Target, a DNA-binding transcriptional regulator of the MarR family: MSNDICTCSPLRRLTRKITVIYDHHLQPNGLTITQYSLISRIGRSGPVANIGLATDMGMDRSTLSRALKPLIAAGWIETVDLPAEEHLDKRSFALQLTAAGRKKLDEARPNWRRAQDEIDSQLGPRLAGELTEMINDAYGKLQDI

Starting design, a 72-residue minibinder: SDDPDLEEMSVEELIAEAERLIAEYGLSAKLQAFLDVLVANFESYGMTESEKRRALINIVEWFRAIARKKAQ

Predicted starting complex, target first:
């Protein structure tokens, strides 16, 4: 039986394939899908604590910090310090989009939509919906370590 | 999560809970300003009720974590 392949391998293969599609469509905006996802999540949920965003994105805090640096340098995302007694830990801060970041998100959204439409068209609407539902369900059932 | 009751609250109830936390635990003017900006965005961006609720749940969870830390 070919059951010695773990769950991780097929997920990573699919992720790479989908990522290529998103990044292709986002290239005119100068964004990767990871960058678009961060900007979009902060725009939808901001202002947001960095620790909450890391949890939402499934990233450790150092990975999130590295991903945020170019977006902050570009002037799309800004940090705001809190009084020390309101930090959940010493590295706590809030994130929000700047006006330029909101504009960048709006400009990129049509290209993100084109990528999403291409993916949905290739999978067909039934498989696309079922896949997303199964992924979200599986993510919710797996416990953090 | 630690806060399953939030999924049952309306937009208005979530705003009230955030404001209650600010008042009862003396949260900073910066946290009040964040709530004010978030609520202003509802009008500015034409957010759906689902989007408003998700954003408010996030901010209330954050404020509750701060409040719990302050109570220790």
């Amino acid at each position: 039986m070919s059951n010695d392949i773990c769950t991780c391998s097929p997920l990573r293969r699919l992720t790479r394939k989908i990522t290529v599609i998103y990044d292709h469509h986002l290239q005119p905006n100068g964004l990767t899908i990871t960058q678009y996802s961060l900007i979009s999540r902060i725009g939808r949920s901001g202002p947001v604590a960095n620790i909450g965003l890391a949890t939402d994105m499934g990233m450790d805090r150092s990975t999130l910090s590295r991903a945020l640096k170019p977006l902050i340098a570009a002037g799309w995302i800004e940090t705001v310090d809190l009084p020390a007694e309101e930090h959940l830990d010493k590295r706590s801060f809030a994130l929000q989009l700047t006006a330029a970041g909101r504009k960048k998100l709006d400009e990129a959204r049509p290209n993100w939509r084109r990528a999403q439409d291409e993916i949905d068209s290739q999978l067909g609407p039934r498989l696309a919906g079922e896949l997303t539902e199964m992924i979200n369900d599986a993510y919710g059932k797996l416990q953090d370590i | 999560s630690d806060d399953p009751d939030l999924e049952e609250m309306s937009v208005e109830e979530l705003i009230a809970e955030a404001e209650r936390l600010i008042a009862e635990y003396g949260l900073s003017a910066k946290l009040q300003a964040f709530l004010d900006v978030l609520v202003a965005n509802f009008e500015s961006y034409g957010m759906t009720e689902s989007e408003k609720r998700r954003a408010l749940i996030n901010i209330v969870e954050w404020f509750r974590a701060i409040a719990r830390k302050k109570a220790q």

The site spans the target's R44–A49 segment, its V80–L88 stretch, and nearby A94 and R102. The binder meets it mainly through helices 3 and 4. All structures and binding effects here are computed, not measured, and may be mistaken.

Target residues are labelled as such below; all others are the binder's. Each mutant is made from and compared with the current lead, initially the starting design. Mutations carry forward only where stated.

## Mutant 1: I66K

I66K ranks lower. In helix 4, I66 packs against target E86. Lysine could in principle pair with that glutamate, but the mutant has no reliable pose, suggesting that nonpolar packing suits this spot better.

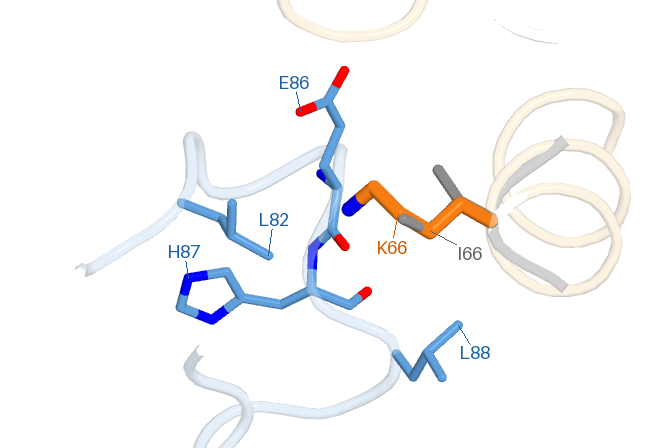
I66K overlaid on the earlier pose near target E86 and L88, with the old side chain gray, the new orange and target residues blue. These views use one predicted model apiece and draw its polar contacts as dashes; the description keeps to bonds found in a majority of the models.

## Mutant 2: N58Y

The predicted effect of N58Y is negative. N58, in helix 4, hydrogen-bonds to target S45. With tyrosine the binding geometry is uncertain, perhaps because the ring is too bulky to replace a small amide.

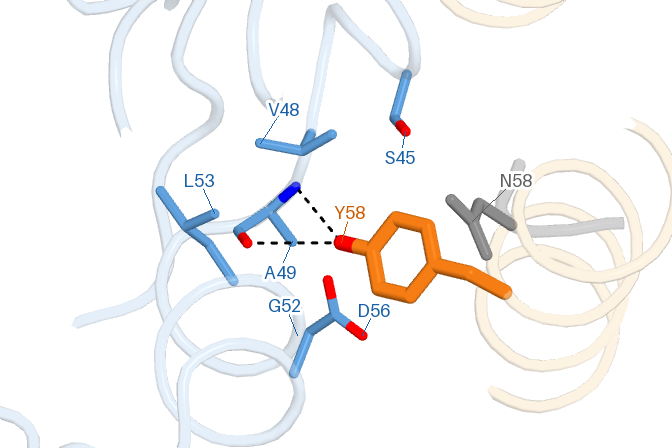
N58Y near target S45, V48 and D56.

## Mutant 3: L31R

L31R underperforms in silico. The helix 3 leucine rests against target E86, and arginine yields no dependable complex. As at position 66, a neighbouring acid does not appear to guarantee that a positive charge will help.

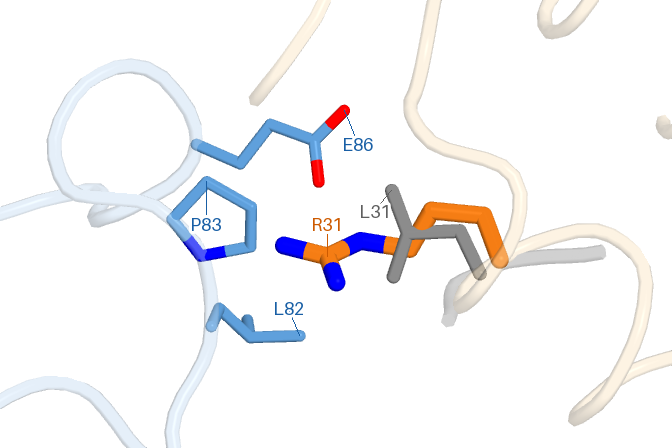
L31R overlaid on the earlier pose beside target L82, P83 and E86.

## Mutant 4: N58I, I66V, K69E, K70V

Together, N58I, I66V, K69E and K70V are predicted to be damaging. These helix 4 positions supplied a hydrogen bond to target S45, packing and a salt bridge at target E86, and hydrogen bonds to the backbone of target H87 and L88. The mutant cannot be placed confidently, and no single mutation can be blamed.

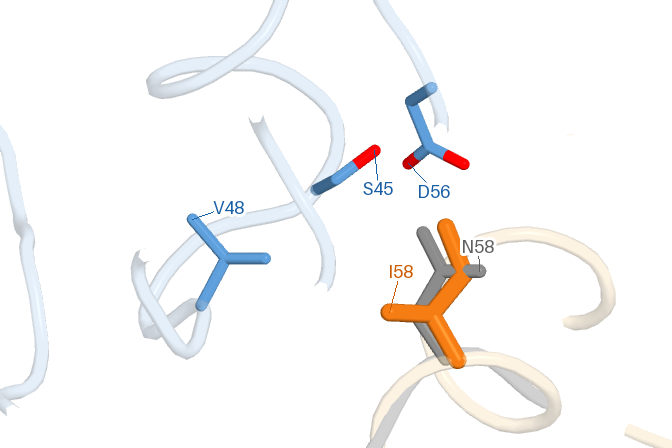
N58I overlaid on the earlier pose near target S45, V48 and D56.

## Mutant 5: K30E

K30E is predicted to be tolerated, ranking about level. K30, in helix 3, packs against target V80 and bonds to the backbone of target D81; glutamate only grazes target L82 and P83. New contacts from N41 to target G43 and from M47 to target R44 may compensate.

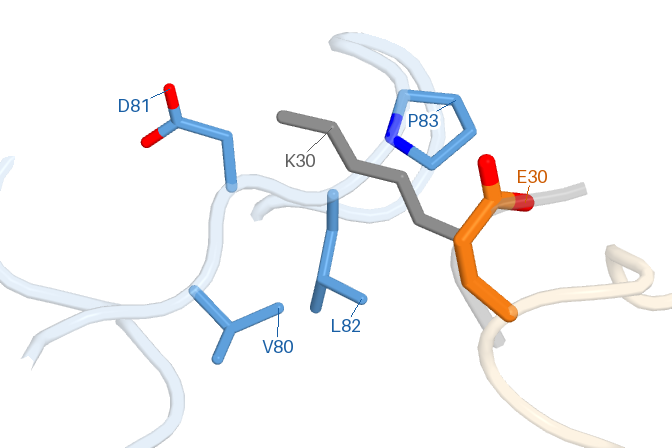
K30E beside target V80, D81, L82 and P83.

## Mutant 6: F34W, V37K, V39K, R68E

With F34W, V37K, V39K and R68E, predicted affinity rises sharply. In helix 3, F34 packed against target P47, V80, L82 and A94. Tryptophan trades target V80 for V48 and A49 and bonds to the backbone of target P47. Unlike the valine before it, K37 reaches the target, lying against P47 and hydrogen-bonding to Q96 there.

Positions 39 and 68 make no lasting target contact before or after. This comparison cannot apportion credit, and all four mutations enter the current lead.

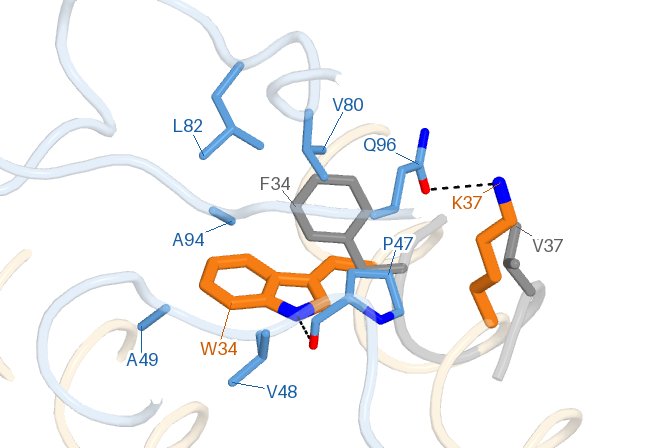
F34W and V37K near target P47, L82, A94 and Q96.

## Mutant 7: L31V, Y45F, T48A, I66V

The combination L31V, Y45F, T48A and I66V leaves the ranking essentially unchanged. Both valines still touch target E86, although position 31 loses target L82 and position 66 loses target L88. F45, in helix 3, keeps the tyrosine's packing on target G43, R44 and R102 without its hydrogen bonds. Loop residue T48 only brushed target R44, and alanine has no stable contact. Retained packing may explain the tolerance.

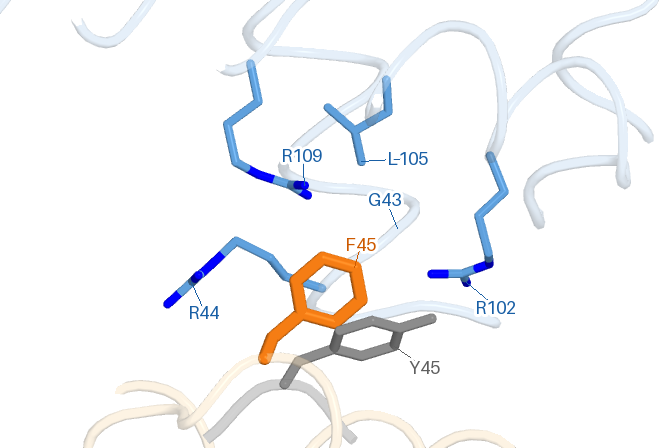
Y45F beside target G43, R44 and R102.

## Mutant 8: I59K

I59K is predicted to be advantageous. The helix 4 isoleucine had no persistent target contact, whereas lysine hydrogen-bonds to the backbone of target S45 and P47. Its long chain and terminal amine plausibly suit these exposed carbonyls. N41 also gains bonds to the backbone of target G43 and R44, while W34 loses its bond to target P47. The mutant becomes the current lead.

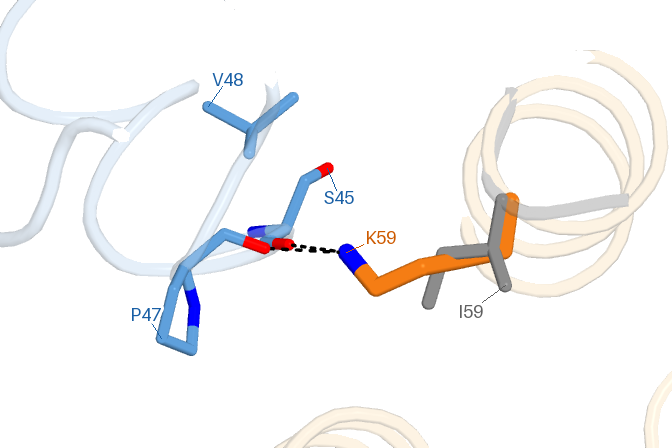
I59K near target S45, P47 and V48, with the old binder overlaid on the new pose.

## Mutant 9: K70S

Predicted affinity falls with K70S. In the current lead this helix 4 lysine only skims target E85, and serine makes no lasting contact. So small a difference explains little, though losing positive charge near an acidic loop may matter. Elsewhere, S44 loses its backbone bond to target R102.

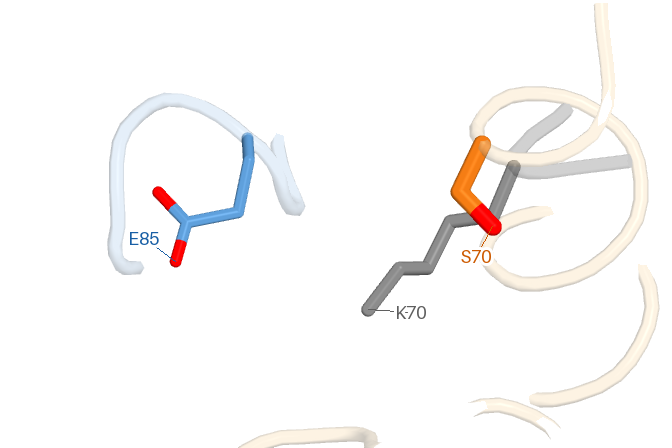
K70S near target E85.

## Mutant 10: S28A

S28A ranks far lower. This loop serine bonds to target E86 through both its backbone and its hydroxyl; alanine keeps only the backbone bond. L31 also loses target E86, and K37 loses target P47. The hydroxyl therefore seems to anchor the glutamate and help position the wider interface.

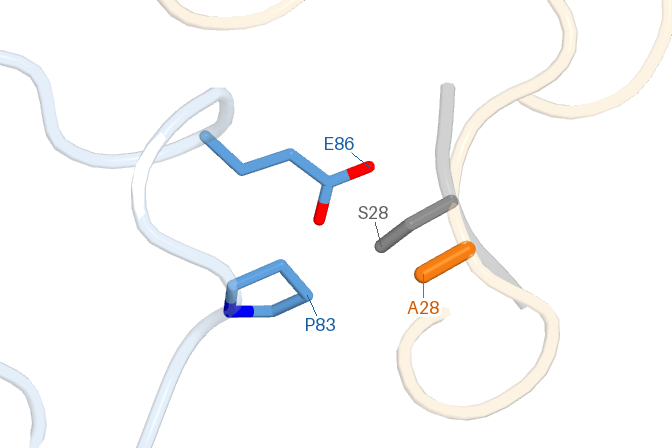
S28A beside target P83 and E86.

## Mutant 11: K30Y, L31I, N58R, A65F

The joint predicted effect of K30Y, L31I, N58R and A65F is negative. Y30 gives up the bond to the backbone of target D81 for packing on target P83. R58 exchanges a bond to the backbone of target G52 for packing there and a salt bridge with target D56. Positions 31 and 65 keep their partners, target E86 and L88. These contacts do not clearly explain the decline.

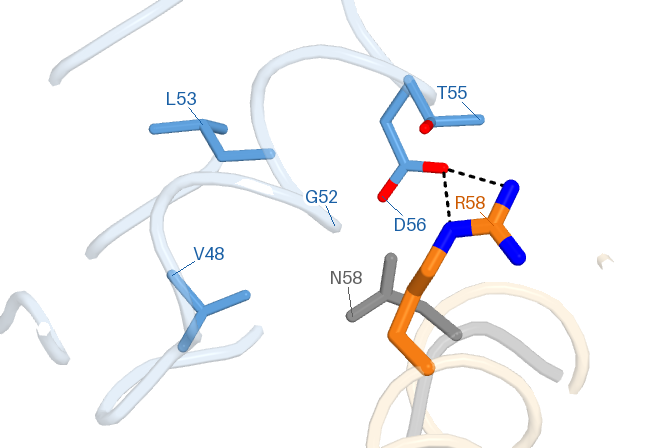
N58R near target G52, T55 and D56.

## Mutant 12: L27K, S28V, R54G, A65M

L27K, S28V, R54G and A65M together underperform badly in silico, leaving no trustworthy pose. Previously, loop residue L27 grazed target E86, S28 bonded to it, R54 formed a salt bridge with target D56, and A65 packed against target L88. Losing the serine hydroxyl is a likely contributor, given S28A, and glycine may also weaken helix 4.

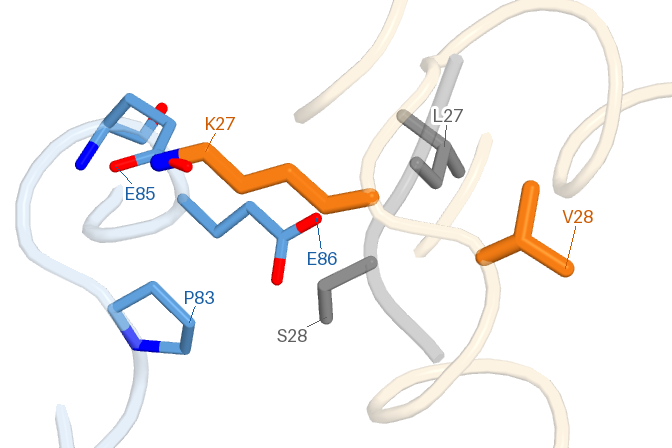
S28V and L27K overlaid on the earlier pose near target P83, E85 and E86.

## Mutant 13: N41S

N41S ranks lower. N41, in helix 3, bonds to the backbone of target G43 and R44 and packs against the latter. Serine retains only the bond to target R44, and neighbouring S44 and Y45 lose contacts with target R102. It is probably too short to span this backbone as the amide does.

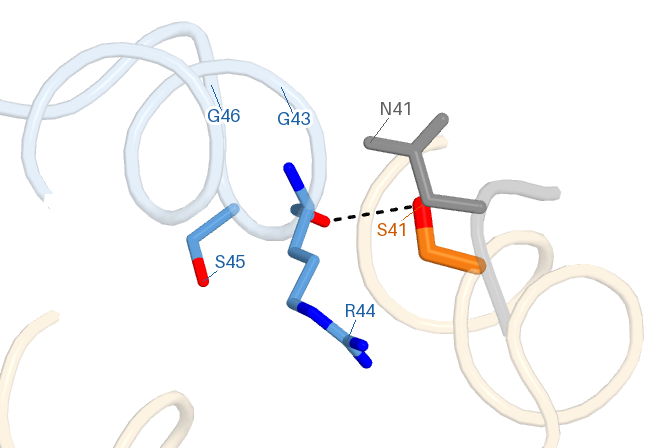
N41S beside target G43, R44, S45 and G46.

## Mutant 14: E51L

For E51L, the predicted effect is negative. The helix 4 glutamate forms a salt bridge with target R44, whereas leucine merely packs against it. Contacts from S44 and Y45 to target R102 are lost too. Charge pairing appears to serve better here than nonpolar contact.

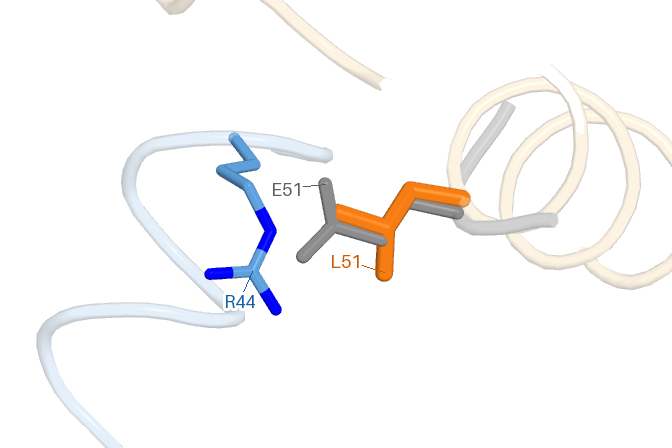
E51L beside target R44.

## Mutant 15: N41E

N41E is predicted to be severely damaging. In place of the asparagine's bonds to target G43 and R44, no reliable arrangement emerges. A carboxylate cannot donate hydrogen bonds to backbone carbonyls, which may outweigh any attraction to nearby arginines.

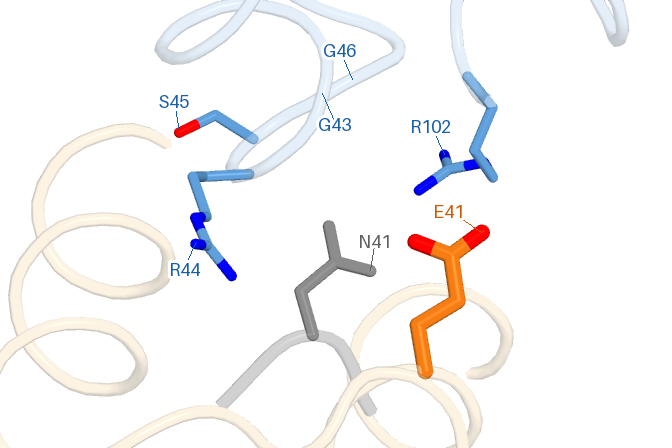
N41E near target G43, R44, G46 and R102.

## Mutant 16: N41V, M47Y, E51D, A55R

Predicted affinity falls steeply with N41V, M47Y, E51D and A55R, and the pose is unresolved. N41, loop residue M47 and E51 all engaged target R44, while A55 in helix 4 packed against target S45. Valine lacks the amide, aspartate shortens the acid's reach, and the larger residues may crowd the site. Their effects cannot be separated.

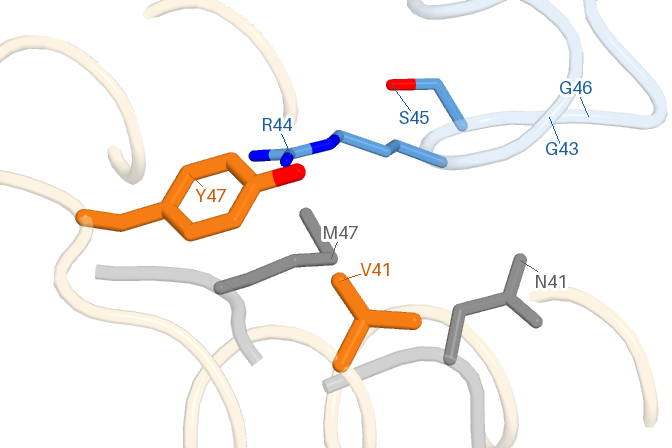
N41V and M47Y near target G43, R44, S45 and G46.

## Mutant 17: E51F, R54K, N58F, K69Q

The helix 4 mutant E51F, R54K, N58F and K69Q ranks much lower. F51 replaces the salt bridge to target R44 with packing on target R41 and R44. K54 still pairs with target D56 but approaches the like-charged target R41. F58 swaps the bond to target G52 for packing on target T55 and D56. Q69 keeps the bond to the backbone of target H87 and adds one to target E85. As with E51L, the missing salt bridge may contribute.

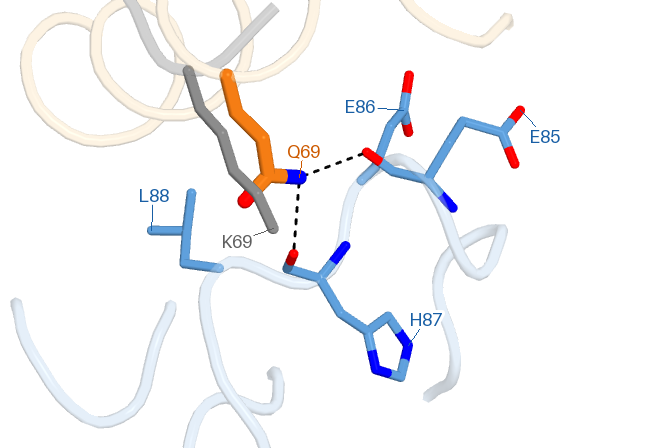
K69Q beside target E85, E86, H87 and L88.

## Mutant 18: W34F

W34F strongly outperforms the current lead in silico and replaces it. Both rings pack against target P47, V80, L82 and A94. With phenylalanine, L38 gains target S45, W62 gains target V48, and K70 forms a salt bridge with target E86. The smaller ring may let both helices seat better. This reversal suggests that mutant 6 owed its gain to its other mutations, although the background now also includes K59.

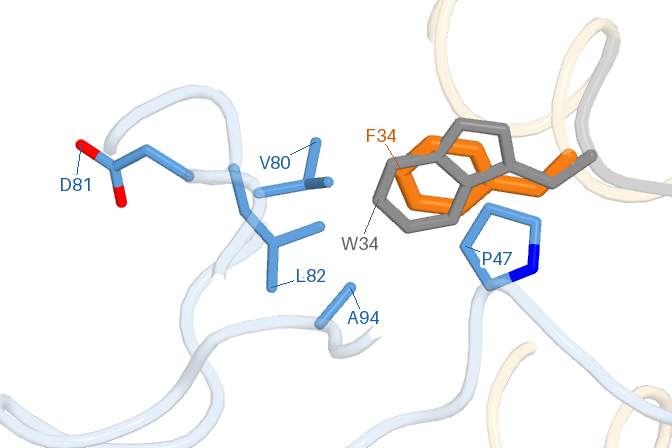
W34F among target P47, V80, L82 and A94.

## The best design

The best design, mutant 18, carries V37K, V39K, I59K and R68E. It ranks far above the start, with a confidently predicted interface.

Final sequence: SDDPDLEEMSVEELIAEAERLIAEYGLSAKLQAFLDKLKANFESYGMTESEKRRALINKVEWFRAIAEKKAQ

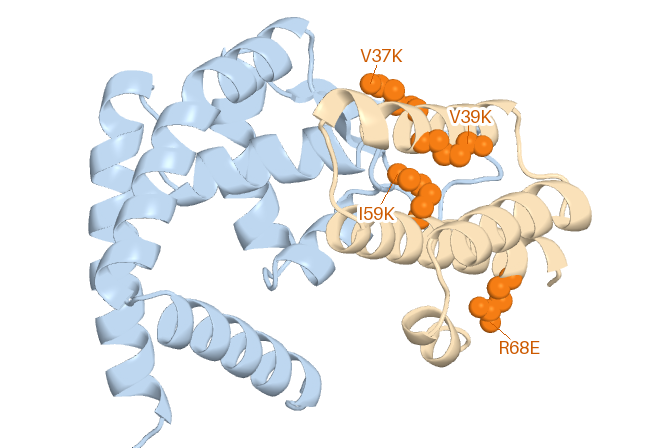
The final complex, with the target pale blue, the binder pale orange and side chains that differ from the start as orange spheres.

## What the predictions favor

The predictions favor an aromatic centre, with F34 and W62 covering the nonpolar patch of target P47, V48, A49, V80, L82 and A94. At position 34, phenylalanine is preferred to tryptophan. K37 lies against target P47, though its benefit was never isolated.

Along the backbone of target G43–P47, they favor hydrogen-bond donors: asparagine at 41 and lysine at 59. Nearby, glutamate is preferred at 51, within reach of target R44, and Y45 provides aromatic packing against target R44 and R102. Around target E86, the preferred set is a hydroxyl at 28, aliphatic residues at 31 and 66, and lysine at 70.

The changes to avoid are removing the S28 hydroxyl, shortening N41 or making it acidic, making position 51 nonpolar, and placing positive charge at 31 or 66. Asparagine also looks safest at 58, where every mutant carrying a replacement ranks lower, although only tyrosine was tested alone.